Researcher: One aspartate stands out among the methionines and other nonpolar residues of this site. What protein is it on, and what is binding there?

Modeller: The target is a colicin immunity protein from Psychrobacter, possibly just one domain, and the site is mostly helical. The binder is a nanobody. Every structure here is computed, as is every verdict on whether a change helps, hurts or leaves binding alone; none is measured.

Researcher: Here are the sequences, numbered sequentially and not by an antibody scheme.

Target: MNELIKAELLELRRHILADYQPTKVSIQAMKFLLDYSNEIPYELQSDLHSLIAMDMDEFILPQEECIKIIDRLIAWRS

Starting nanobody: QVQLQESGGGLVQPGGSLRLSCSASGSIFRILMMGWYRQALGKQRELVANILRSGNAEYIDSVKGRFTISRDNAKNMVYLQMNSLKPEDTAVYFCNALVLLSSSGRDYSMYWGQGTQVTVSS

Here is the predicted structure of the unmutated complex.
Amino acid sequence: MNELIKAELLELRRHILADYQPTKVSIQAMKFLLDYSNEIPYELQSDLHSLIAMDMDEFILPQEECIKIIDRLIAWRS
Amino acid sequence: QVQLQESGGGLVQPGGSLRLSCSASGSIFRILMMGWYRQALGKQRELVANILRSGNAEYIDSVKGRFTISRDNAKNMVYLQMNSLKPEDTAVYFCNALVLLSSSGRDYSMYWGQGTQVTVSS
Repeated sequence: MNELIKAELLELRRHILADYQPTKVSIQAMKFLLDYSNEIPYELQSDLHSLIAMDMDEFILPQEECIKIIDRLIAWRS
Repeated sequence: QVQLQESGGGLVQPGGSLRLSCSASGSIFRILMMGWYRQALGKQRELVANILRSGNAEYIDSVKGRFTISRDNAKNMVYLQMNSLKPEDTAVYFCNALVLLSSSGRDYSMYWGQGTQVTVSS
């Protein structure tokens, strides 16, 4: 597991709880998918796609759903 | 399904400029993300820039201030304006797109173009 990825996800988690901005989350999800797609299981890549989709208003997820997705990513291969 | 076509590559002297274009066609509901990657001879393909449908963009440090990514959502086009080109920018440049294939919000697929050569040499 890349500890830098885990640290970045924990920081993103903290930002969502403090000030949820779906556009910022979608940008970070874009980075994770493109940088780490070969290391991320297919099931979790679908989760990243859902976060990326939040760039569009009709696909914005509730804050709590974003947190659940991020917690799945943090727990992967812990 | 979906095809990406790059254009605008070529040979240019150091300090010169090029503008790359990429069009996406096929069965597309929406394109979530478009980007440019490059691959120099003998190297791994690397990210250059990405842009979301909203226009939010990200660049690698080595191109910030020199390259500008933009997109035209109505035409499914992405562009890379490359200024102040350096020999180290020489590579095959690939367009990619994360495409939503239907209105369900779950039919995502990543597509890649065939690449266009950019050569910066005196």

The starting design is our initial reference. What happens with leucine in place of its Ala57, valine in place of Leu100 and leucine in place of Tyr108?

Modeller: Binding is predicted to stay about the same, so the reference stands. In CDR3, Val100 rests against the target's Phe59 as leucine does. Tyr108 lies against the target's His49 and Ala53, whereas Leu108 only grazes His49. Position 57, in CDR2, makes no lasting contact either way.

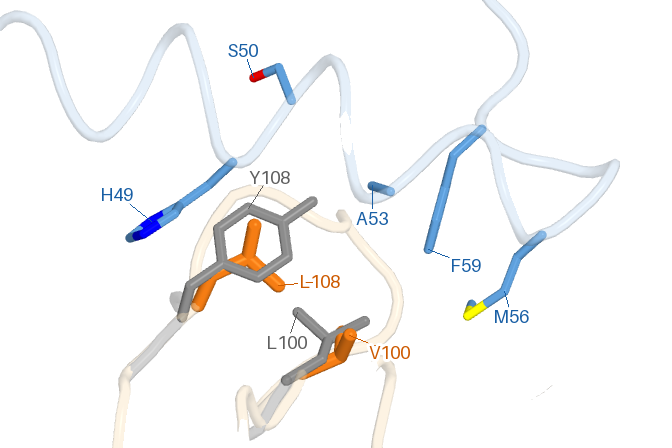
Leucine in place of Tyr108 and valine in place of Leu100 near the target's His49, Ala53 and Phe59, with old side chains gray, new ones orange and target residues blue. Dashes in these pictures mark polar contacts in a single prediction; the text goes by what most predictions agree on, which may be fewer bonds.

Researcher: What about leucine in place of the binder's Arg30, tryptophan in place of Met33 and tryptophan in place of Ile51?

Modeller: These are predicted to weaken binding greatly, and the variant has no reliable placement on the target. In the reference, Arg30 in CDR1 touches the target's Met56 and forms a salt bridge with its Glu58. Met33 sits against the target's Met30, which Ile51 just brushes. Crowding by the tryptophans or loss of the charge pair could be responsible.

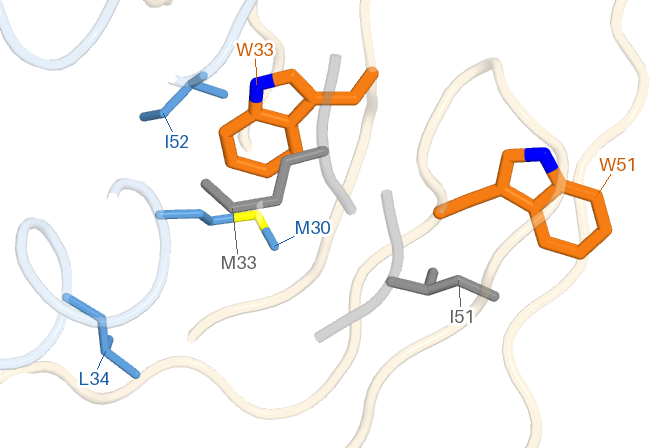
Tryptophans in place of Met33 and Ile51, with the target's Met30, Leu34 and Ile52.

Researcher: And isoleucine in place of the binder's Leu32, alanine in place of Glu58 and leucine in place of Tyr108?

Modeller: This variant is predicted to strengthen binding and becomes the reference. Ile32 in CDR1 keeps leucine's contacts with the target's Ala53 and Met56 and adds Ile52. Ala58 in CDR2 gives up a salt bridge to the target's Lys31 but still touches it, while Leu108 keeps Ala53 and loses His49. Elsewhere, the binder's Arg45 gains a backbone hydrogen bond to the target's Asn38, its Leu47 meets Leu33, and its Arg106 meets Phe59. Broader packing may explain the gain, though no single change can claim it.

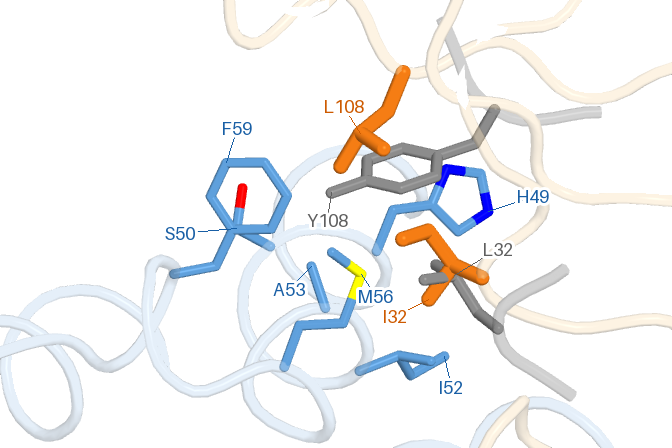
Isoleucine in place of Leu32 and leucine in place of Tyr108, with the target's His49, Ile52, Ala53 and Met56.

Researcher: How does the binder fare with glycine in place of Ser54, leucine in place of Ala57 and isoleucine in place of Leu100?

Modeller: The set is predicted to weaken binding, so it is dropped. Ser54 in CDR2 hydrogen-bonds to the target's Asp55 through both backbone and side chain, and glycine keeps only the backbone bond. Ile100 still meets the target's Phe59, and position 57 still skims its Met30. The missing hydroxyl is a plausible cause, but the binder's Leu47 also leaves the target's Leu33.

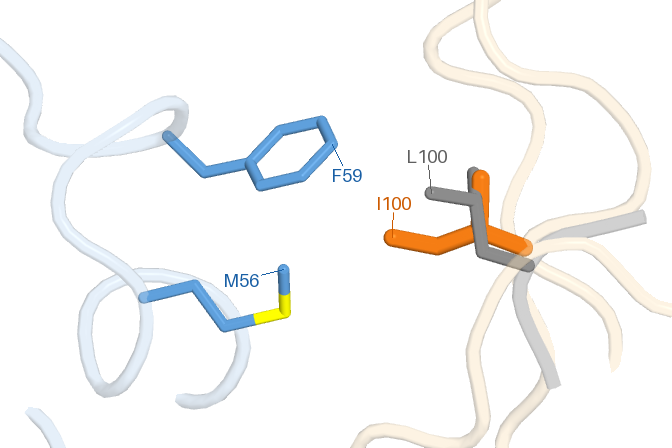
Isoleucine in place of Leu100, with the target's Met56 and Phe59.

Researcher: Suppose the only change is aspartate in place of Ser54.

Modeller: That is predicted to weaken binding. Serine's hydrogen bonds to the target's Asp55 disappear, and the binder's Leu52 loses touch with that residue too. The negative charges probably repel each other, so Ser54 stays.

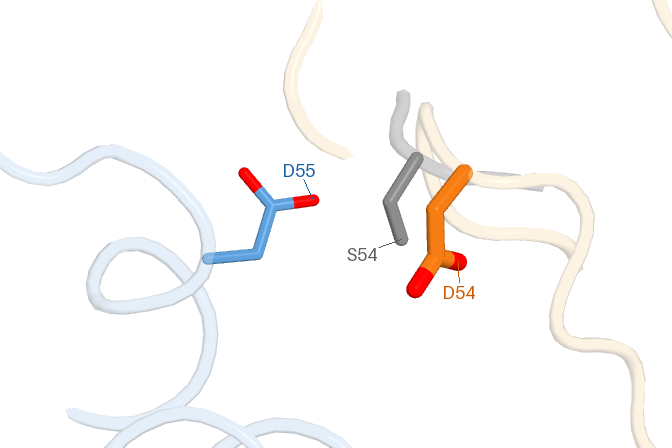
Aspartate in place of Ser54, with the target's Asp55.

Researcher: What does lysine in place of the binder's Leu52 do?

Modeller: It is predicted to weaken binding sharply and is not kept. Leucine nestles against the target's Ile27, Met30 and Asp55. Lysine loses Ile27 and hydrogen-bonds to the target's Ser26, but forms no salt bridge with Asp55. Meanwhile the binder's Ser54 loses its bonds to Asp55, and its Asn56 leaves Ile27. A nonpolar side chain here seems to hold CDR2 in position.

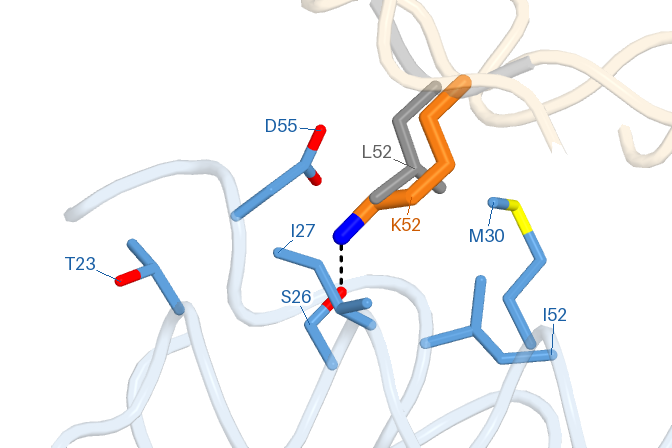
Lysine in place of Leu52, with the target's Ser26, Ile27, Met30 and Asp55.

Researcher: And valine in place of Leu100, by itself?

Modeller: Valine is predicted to strengthen binding, giving a new reference. It still contacts the target's Phe59, and now the binder's Ile32 reaches that ring too, although its Arg30 loses the salt bridge to the target's Glu58. The shorter side chain may let the loops settle closer around Phe59. The earlier variant containing Val100 shows no net gain, so the surrounding residues appear to matter.

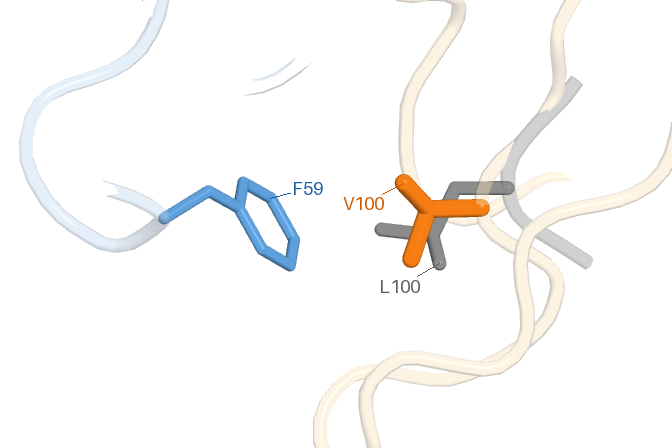
Valine in place of Leu100, with the target's Phe59.

Researcher: What of tyrosine in place of the binder's Met33, phenylalanine in place of Asn50 and valine in place of Arg106?

Modeller: Together they are predicted to weaken binding a great deal, and the reference stands. Tyr33 keeps methionine's contacts with the target's Met30 and Ile52, and Phe50 adds Leu34 to Met30. But Val106 loses arginine's packing against the target's Phe59 and its hydrogen bond to that residue's backbone. The binder's Arg30 regains its salt bridge, while framework residues Arg45 and Ile60 let go of the target's Asn38 and Leu34. The new rings may prop the surfaces apart, or Arg106 may be missed.

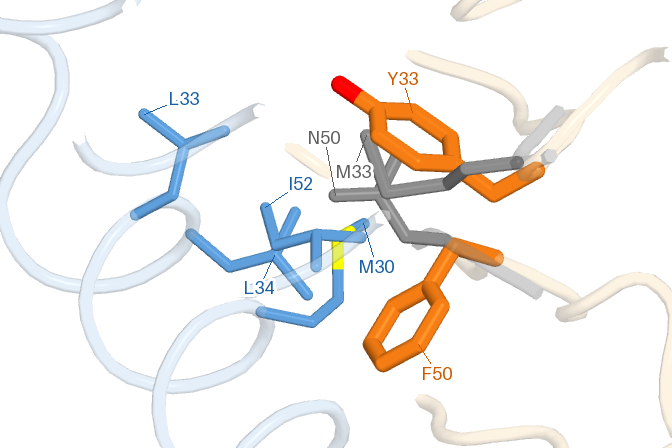
Tyrosine in place of Met33 and phenylalanine in place of Asn50, with the target's Met30, Leu34 and Ile52.

Researcher: Then take valine in place of Met33, glutamine in place of Asn50 and tyrosine in place of Arg53.

Modeller: This combination is also predicted to weaken binding greatly and is set aside. Val33 touches the target's Ile52 but no longer its Met30. Gln50 still meets Met30, and Tyr53 preserves the backbone bond to Asp55. The same framework contacts vanish, and the binder's Leu98 leaves the target's Ile52. Methionine's flexible length and asparagine's small size may suit this patch, though neither position is varied alone.

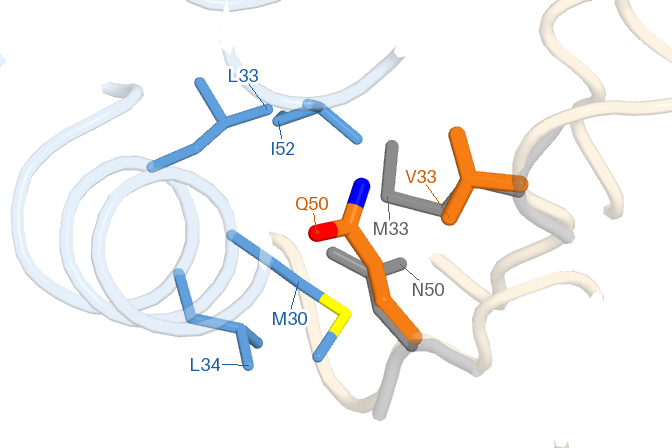
Valine in place of Met33 and glutamine in place of Asn50, with the target's Met30 and Ile52.

Researcher: How about proline in place of the binder's Ser102?

Modeller: Predicted binding is essentially unchanged, so serine stays. Neither residue makes lasting contact from this CDR3 position. The binder's Ile32, Leu98 and Met110 lose touch with the target's Phe59, Ile52 and His49 respectively, at no evident cost.

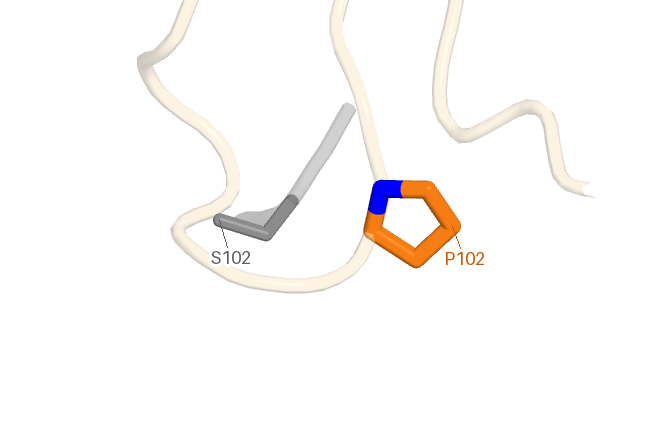
Proline in place of Ser102, with no target residue near enough to show.

Researcher: What follows from serine in place of the binder's Phe29, leucine in place of Ala57 and proline in place of Val99?

Modeller: They are predicted to strengthen binding, and all enter the reference. Positions 29 and 99 have no stable target contact before or after, and position 57 only brushes the target's Met30. The binder's Leu108 gains a backbone hydrogen bond to the target's His49, while its Ile32 leaves Phe59. Proline restricts the backbone and might steady CDR3, but the contacts don't reveal which change helps.

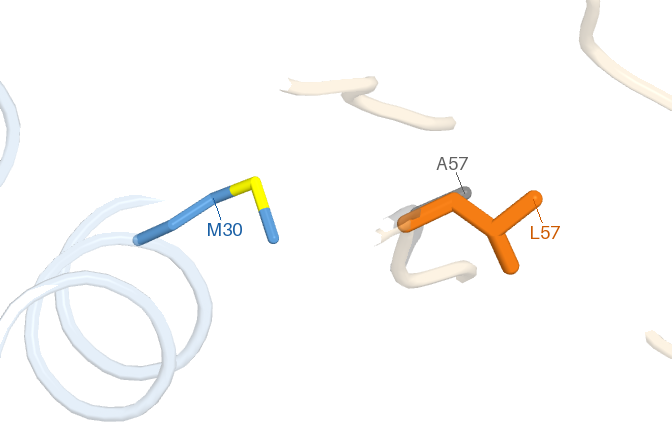
Leucine in place of Ala57, with the target's Met30.

Researcher: And glutamine in place of the binder's Met110?

Modeller: It is predicted to leave binding much as it is, so methionine remains. Both lie against the target's His49, which seems to tolerate a polar neighbour. The binder's Arg106 gains a hydrogen bond to the backbone of the target's Glu58, perhaps offsetting contacts that Arg53, Ala58 and Leu98 lose with the target's Asp55, Lys31 and Ile52.

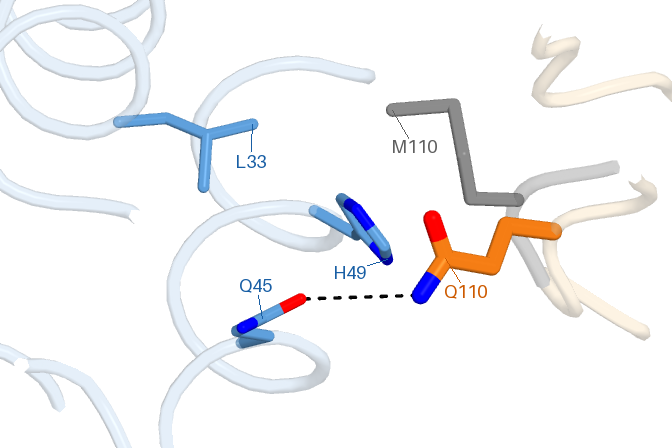
Glutamine in place of Met110, with the target's Leu33, Gln45 and His49.

Researcher: What if glutamate returns in place of the binder's Ala58?

Modeller: The reversal is predicted to weaken binding, so alanine stays. Glutamate touches the target's Met30 as well as Lys31, but the original salt bridge does not return, and the binder's Arg53 loses its backbone bond to the target's Asp55. An unpaired charge beside a nonpolar patch is probably costly.

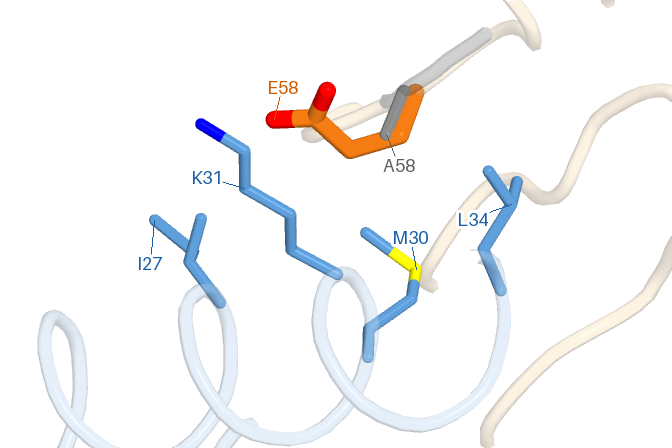
Glutamate in place of Ala58, with the target's Met30 and Lys31.

Researcher: How does asparagine in place of Ser54 compare?

Modeller: It is predicted to weaken binding severely and is discarded. Asparagine still hydrogen-bonds to the target's Asp55, but the backbone bonds from binder positions 53 and 54 both disappear. Serine apparently offers a donor while being small enough to let the backbone approach.

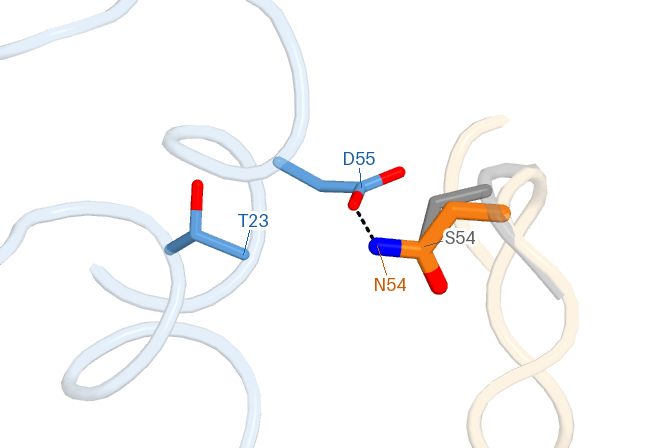
Asparagine in place of Ser54, with the target's Thr23 and Asp55.

Researcher: What about tryptophan in place of the binder's Ile32, glutamine in place of Leu98 and phenylalanine in place of Gly105?

Modeller: That variant is predicted to weaken binding substantially and is not adopted. Trp32 trades the target's Met56 for His49, Gln98 hydrogen-bonds to His49 but loses Ile52, and Phe105 lacks even glycine's faint contact with Phe59. The whole binder shifts, perhaps pushed by the added bulk. Its framework finds new hydrogen bonds to the target's Gln45 and Ser37, but its Arg30, Arg45 and Arg53 lose their holds on Met56, Asn38 and Asp55.

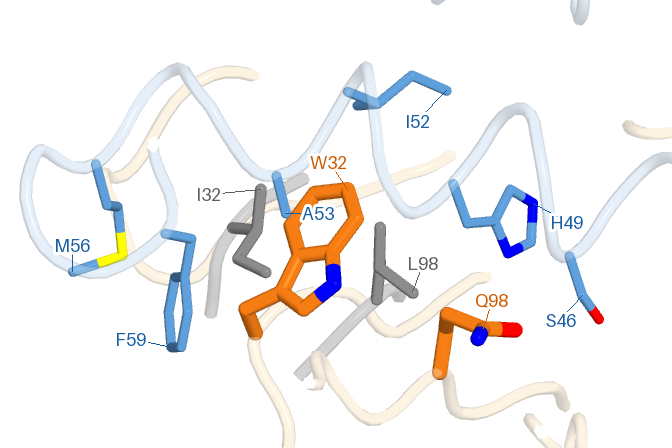
Tryptophan in place of Ile32 and glutamine in place of Leu98, with the target's His49, Ile52, Ala53 and Met56.

Researcher: And proline in place of Ile32?

Modeller: Proline is predicted to weaken binding, so isoleucine remains. It touches the target's Ala53 and Met56 but falls short of Ile52. The binder's Leu98 also loses Ile52, and Leu108 loses its backbone bond to His49, though Arg106 gains a bond to the target's Glu58 backbone. Isoleucine's reach probably helps hold this nonpolar cluster together.

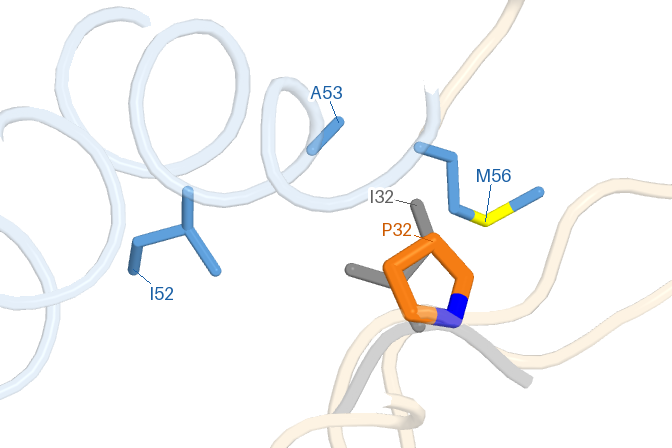
Proline in place of Ile32, with the target's Ile52, Ala53 and Met56.

Researcher: Which design comes out best overall?

Modeller: The current reference, carrying Ser29, Ile32, Leu57, Ala58, Pro99, Val100 and Leu108. Together these are predicted to strengthen binding greatly over the start, and the modelled interface is confident.

Final nanobody: QVQLQESGGGLVQPGGSLRLSCSASGSISRIIMMGWYRQALGKQRELVANILRSGNLAYIDSVKGRFTISRDNAKNMVYLQMNSLKPEDTAVYFCNALPVLSSSGRDLSMYWGQGTQVTVSS

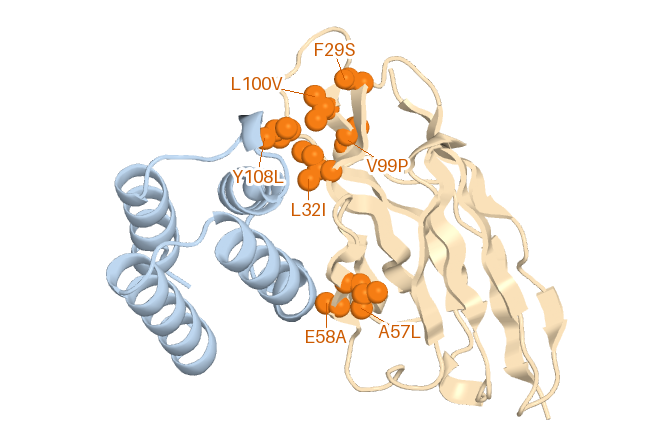
The final complex, with the target pale blue, the binder pale orange and side chains that differ from the start as orange spheres.

Researcher: So what does this target want from a binder?

Modeller: The predictions favor a close hold on its Asp55, using the backbone of binder positions 53 and 54 and the small hydroxyl of Ser54. Around that, they favor moderately sized nonpolar side chains: Leu52 and Met33 on the target's Met30, Ile32 across its Ile52, Ala53 and Met56, and Leu98 at its His49 and Ile52. The target's Phe59 suits compact Val100 with Arg106 alongside, and its Lys31 suits small, neutral Ala58. The binder's Leu108 backbone bonds to His49, and its framework adds contact along the target's Leu33, Leu34 and Asn38.

The predictions disfavor an acid or amide at binder position 54, lysine at 52, glutamate at 58 and proline at 32. Large aromatics at 32, 33, 50 or 51 also look risky, though they appear only alongside other changes. A new hydrogen bond seems a poor trade if it costs the hold on the target's Asp55 and the packing around it.